Engineer: The target is a DUF1491 domain-containing protein from Alphaproteobacteria, possibly just one domain of it: MSLKAKMIVDIIRWSLERQGIQVYIEHKGDSDAGAIFIKHDKGGGLYDVYHRVNDNNIGKKIQFLKTFKEENLNIFFKKQTDIDGDLWLIEVVSKGFDLHSLFLKQDL

The starting binder is a nanobody, numbered sequentially rather than by an antibody scheme: QVQLVESGGGLVQAGGSLRLSCAASGFTYSIIFMAWYRQAPGKEREWVAAILVETGRTKYADSVKGRFTISRDNAKNTVYLQMNSLKPEDTAVYYCYVNASDDYWGQGTQVTVSA

Co-folded model of the target and the binder:
Amino acid sequence: MSLKAKMIVDIIRWSLERQGIQVYIEHKGDSDAGAIFIKHDKGGGLYDVYHRVNDNNIGKKIQFLKTFKEENLNIFFKKQTDIDGDLWLIEVVSKGFDLHSLFLKQDL
Amino acid sequence: QVQLVESGGGLVQAGGSLRLSCAASGFTYSIIFMAWYRQAPGKEREWVAAILVETGRTKYADSVKGRFTISRDNAKNTVYLQMNSLKPEDTAVYYCYVNASDDYWGQGTQVTVSA
């Protein structure tokens, strides 16, 4: 039995907020099965984007997609929300935090 | 290298059916959604249907709802478009589209629906 999407979102928030990192829910998705995207505002108009996916060898994991400039990021998420109104979009704002390493360690 | 291989187009009478296939390979990142677009002569390319890889949810353009079904074989990264009750207005080149970190397009397959 897999965790509900809302619970995954809550775990991500708690993991970051306990370290003093601000996390915002930019788009609320379906609590049970909504797809999950995370954007990391690194400052300077640069965003790292992650998507929770099903990995054949290790189950579900949060995978890095790409670094976007803000304009291209807005275009990317417009495509996603046009196709899937049930997705979660979570914003993480931190210039210096190593979000890549956090997601490599967590089995979400 | 990324490859999209489309098949299943052809000539069919109105009211008939066709099944399009698109096999996707060579992706280093997970595919987010797969879709079909079509382009009739003299018209802009238009979206037809999409399937979300993670959830399996589908979405359709109003003009094809109830007649077309998109589905996916997860093991093969192959997307299908079952087209029933075809109309002459469905005549177009049909393009496979794959969304991952970037946009990927097939070369297209011709569908011709005769009256």

What does the site look like?

Analyst: It spans the target's helical F76, K79, Q80, D82 and I83, strand residues including F37, H51, L65 and K66, and loops carrying A35, D84 and D86. Every structure and outcome here is computed, not measured. Each mutant is compared with the parent, the best design so far.

Engineer: Binder L52, in CDR2, rests against target I83 and D84. If we make L52R, do we lose predicted affinity?

Analyst: No, we gain it, and this becomes the parent. The arginine lies against target A35 and F37, forms a salt bridge with D84 and hydrogen-bonds to Q80's side chain and backbone. Its long stem and charged tip probably suit this partly greasy, partly polar spot.

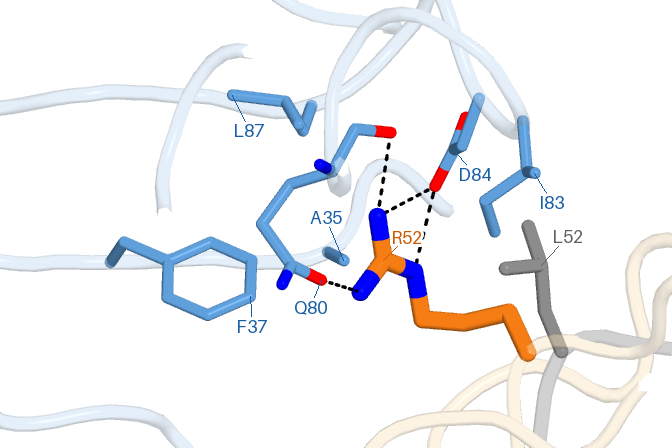
L52R near target A35, F37, Q80 and D84, with the old side chain gray, the new one orange and target residues blue. In every panel, a dashed line is a polar contact in that particular model; the text goes by what most predictions agree on, which may be fewer bonds.

Engineer: Binder F33, in CDR1, touches target Q80 and I83. Is F33Y predicted to bind more strongly or weakly?

Analyst: Much more weakly. Tyrosine touches the same residues, so the contacts offer little explanation. Perhaps the added hydroxyl is poorly accommodated.

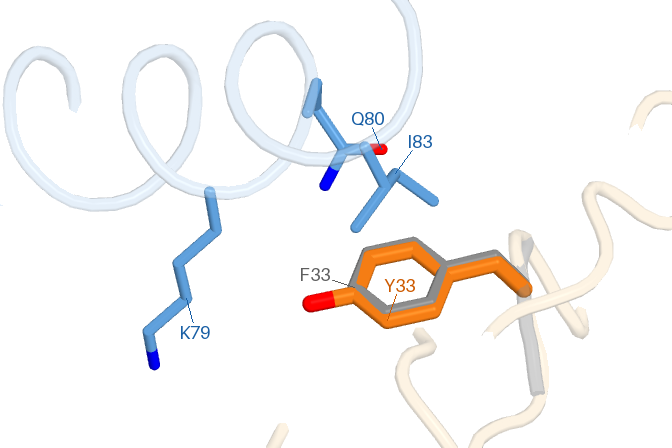
F33Y beside target K79, Q80 and I83.

Engineer: Binder R52 holds target Q80 and D84; in CDR3, Y97 grazes target K79 and S101's backbone bonds to K66. Is modelled binding impaired by R52G+Y97N+S101E?

Analyst: Yes, severely. G52 has no lasting contact, N97 still grazes K79, and E101 lies against target L65 and K66. Losing the arginine's network is a plausible cause, but the changes aren't separated.

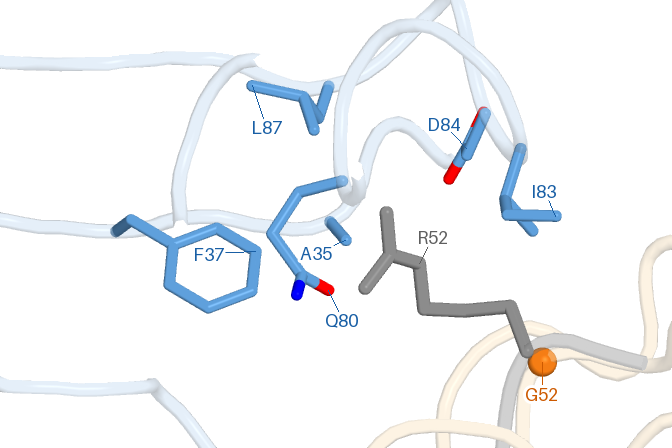
R52G near target A35, F37, Q80 and D84.

Engineer: If R52T alone replaces that arginine, which also covers target A35 and F37, does predicted affinity fall?

Analyst: No, it holds about level, and the parent stays. Threonine touches only target D84, while binder E54 picks up target V53 and N54's backbone. That may compensate; the arginine's network is evidently not indispensable.

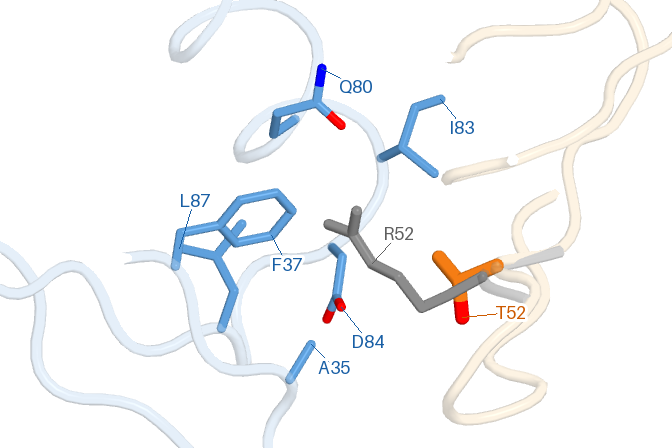
R52T near target F37, Q80 and D84.

Engineer: Binder R57, in CDR2, forms salt bridges with target D84 and D86. Is R57K a stronger or weaker binder in the prediction?

Analyst: Neither, so we keep arginine. Lysine packs less against D86 but preserves both bridges, suggesting that either positive side chain serves this acidic loop.

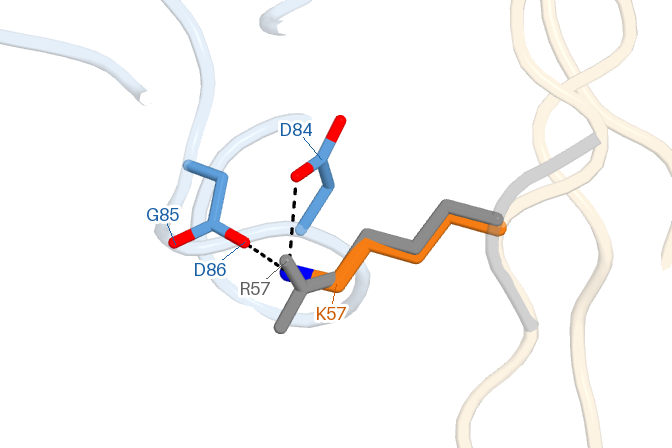
R57K beside target D84 and D86.

Engineer: Binder K59, in CDR2, touches target I83 and bonds to D82's backbone. Does K59E impair predicted binding?

Analyst: No, it's preserved, without displacing the parent. Glutamate loses the hydrogen bond but still meets I83, so neither that bond nor the positive charge seems essential.

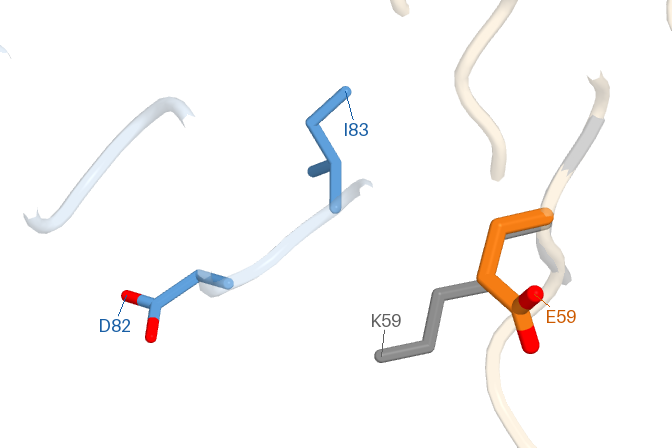
K59E beside target D82 and I83.

Engineer: Back to binder R52, among target A35, F37, Q80 and D84. Does R52Y cost us predicted affinity?

Analyst: Yes, a great deal, and the model can't place the binder reliably. A broad, rigid ring may not fit where flexible arginine and small threonine do.

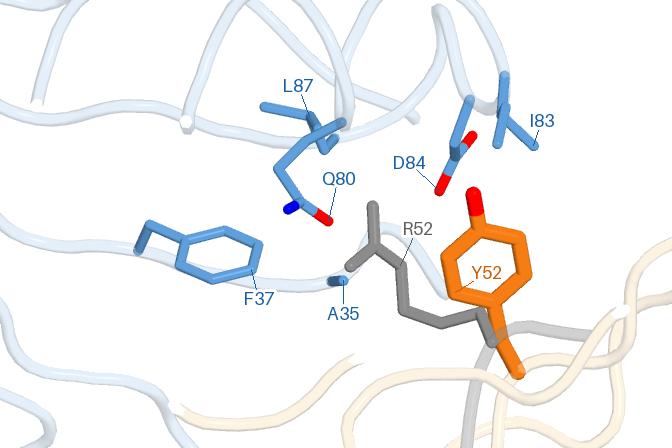
R52Y with target A35, F37, Q80 and D84.

Engineer: Binder A50, in CDR2, touches target I83; in CDR3, N99 hydrogen-bonds to target Q80 and D103 pairs with K79. Is A50V+N99T+D103E expected to be stronger or weaker?

Analyst: Far weaker. V50 still touches I83 and E103 still pairs with K79, but T99 trades the Q80 bond for contact with target F76. Binder R52 also loses Q80's backbone. Disruption around Q80 may matter, though no single change can be blamed.

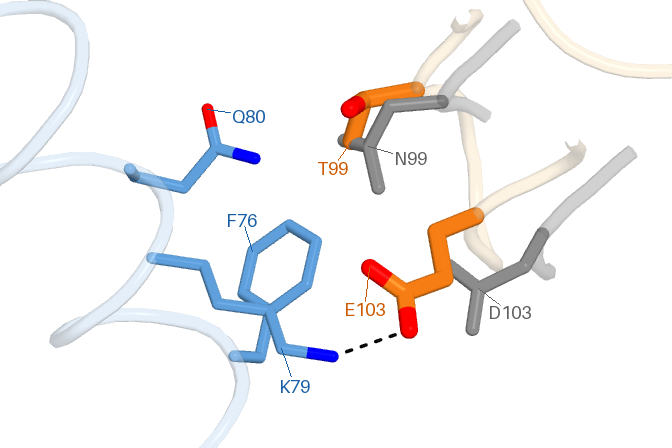
N99T+D103E beside target F76, K79 and Q80.

Engineer: Is modelled binding impaired by F33T, replacing the binder's ring against target Q80 and I83?

Analyst: Yes, heavily, with no dependable binding geometry. Since tyrosine also fares badly, the position seems to need both phenylalanine's bulk and its nonpolar edge.

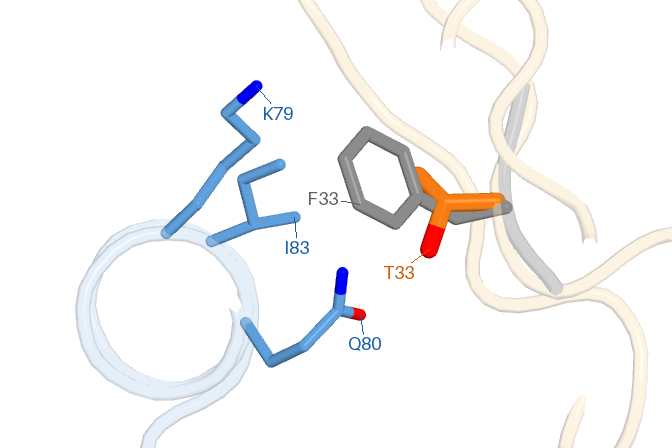
F33T with target K79, Q80 and I83.

Engineer: Binder A50 sets its methyl against target I83. Do we lose predicted affinity with A50S?

Analyst: Yes, it falls sharply. Serine still touches I83, so no lost contact accounts for it. Burying a hydroxyl against that hydrophobic side chain may be costly.

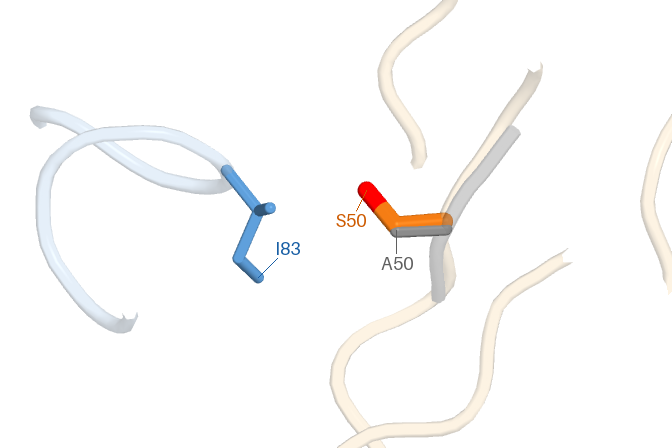
A50S beside target I83.

Engineer: Binder S101 bonds to target K66 through its backbone. Is S101Y stronger or weaker in the model?

Analyst: Stronger, and it is the new parent. Tyrosine keeps the bond and also lies against K66, while binder F33 reaches target K79. The extra packing probably helps.

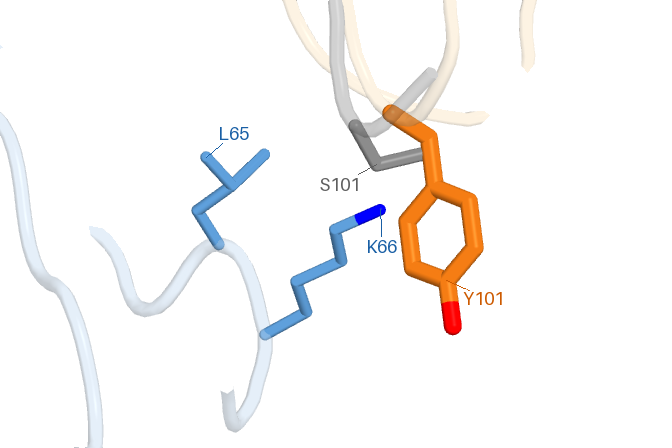
S101Y beside target L65 and K66.

Engineer: In this parent, binder R57 still bridges target D84 and D86. Does R57K impair predicted binding here?

Analyst: No, it's again about level, and the parent stands. Both salt bridges survive, consistent with charge mattering more than shape.

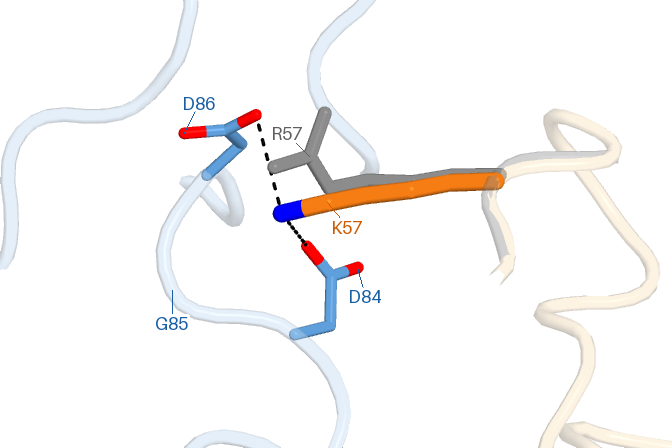
R57K near target D84, G85 and D86.

Engineer: Binder I32, in CDR1, touches target F37, L65 and F76; R57 bridges the two aspartates; Y101 lies on target K66. If we make I32V+R57K+Y101E, does predicted affinity drop?

Analyst: No, it rises, and all three changes carry forward. V32 keeps F37 and L65 but leaves F76, K57 keeps both bridges, and E101 adds L65 while retaining K66. Binder S30 gains a hydrogen bond to target H51. R57K alone is neutral, which hints at the other changes, but neither is isolated.

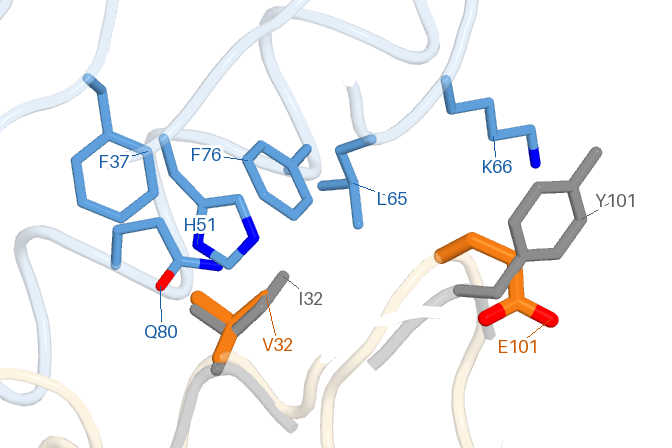
I32V+Y101E near target F37, H51, L65, K66 and F76.

Engineer: Binder Y97 only brushes target K79. Is Y97F predicted to be stronger or weaker?

Analyst: About on par, so tyrosine stays. Phenylalanine makes no persistent target contact, and the hydroxyl apparently adds little.

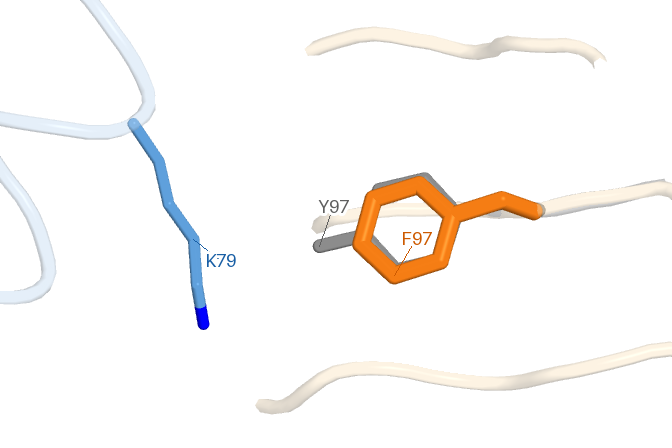
Y97F near target K79.

Engineer: Binder D103 forms a salt bridge with target K79. Is modelled binding impaired by D103G?

Analyst: Yes, greatly, and the binder's placement becomes uncertain. Glycine removes the charge and may also loosen CDR3; either could be responsible.

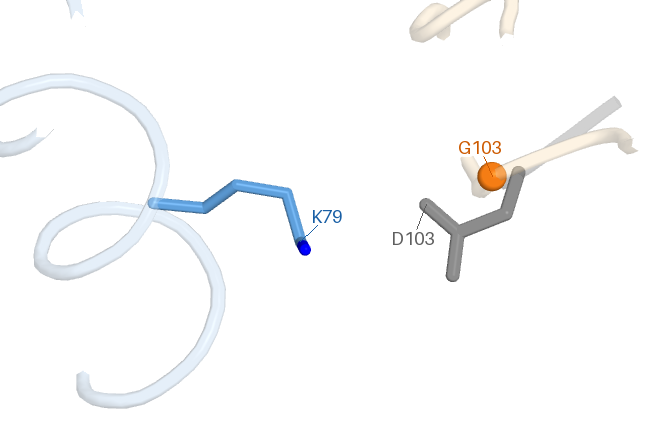
D103G with target K79.

Engineer: Binder V32 touches target F37 and L65, R52 holds Q80 and D84, and K57 bridges D84 and D86. Would V32A+R52K+K57Q lose predicted affinity?

Analyst: Yes, a lot, leaving no trustworthy arrangement to inspect. Less hydrophobic bulk, fewer hydrogen-bond donors and a missing charge could each contribute.

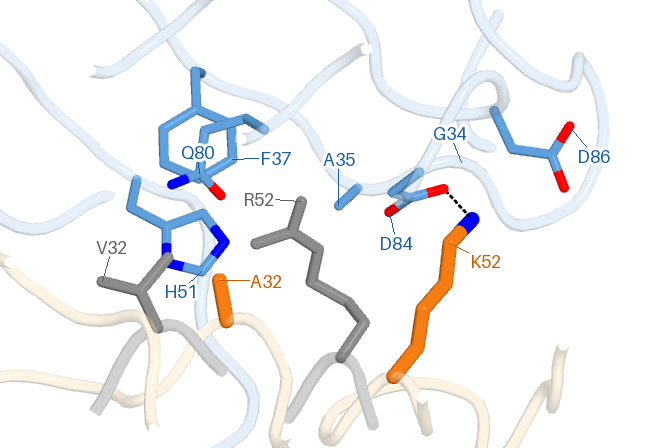
R52K+V32A with target F37, H51, Q80 and D84.

Engineer: Binder E101 lies against target L65 and K66. Is E101R expected to bind more strongly or weakly?

Analyst: Neither, so glutamate remains. Arginine keeps the L65 contact and the backbone bond to K66, and adds a hydrogen bond to L65's backbone. Tolerance of opposite charges suggests that packing and backbone bonding count for more here.

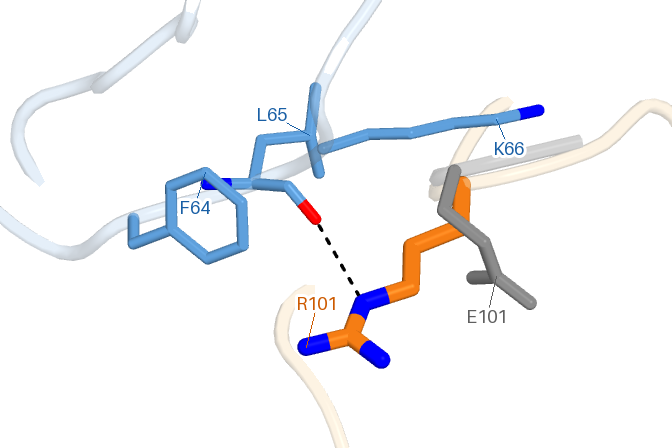
E101R beside target F64, L65 and K66.

Engineer: Which design comes out best overall?

Analyst: I32V+L52R+R57K+S101E, predicted to bind far better than the start, with a confidently modelled interface: QVQLVESGGGLVQAGGSLRLSCAASGFTYSIVFMAWYRQAPGKEREWVAAIRVETGKTKYADSVKGRFTISRDNAKNTVYLQMNSLKPEDTAVYYCYVNAEDDYWGQGTQVTVSA

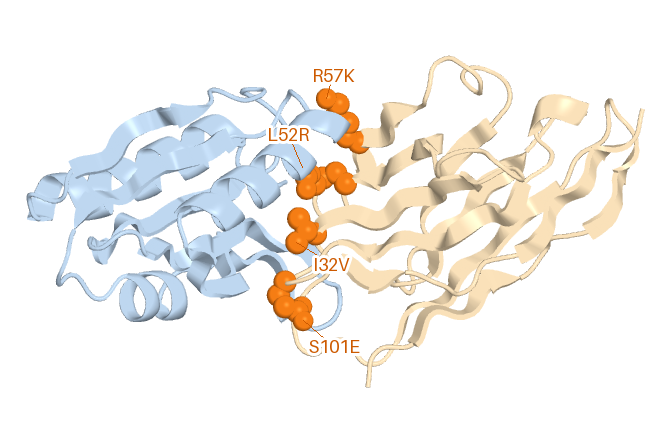
The final complex, target pale blue and binder pale orange, with side chains that differ from the start as orange spheres.

Engineer: What does this target want from a binder?

Analyst: The predictions favor nonpolar cover for target I83, from binder F33 and A50 alongside framework W47, and hydrophobic V32 against target F37 and L65. Around that core they favor binder R52 reaching target Q80 and D84, though threonine does about as well, and a positive residue at 57 facing D84 and D86. The best design also keeps binder N99 on target Q80 and an acid at 103 paired with K79. Binder 101 seems to benefit from a larger side chain that packs near target L65 and K66; both it and 59 accept either charge. The predictions disfavor tyrosine or threonine at binder 33, serine at 50, tyrosine at 52 and glycine at 103.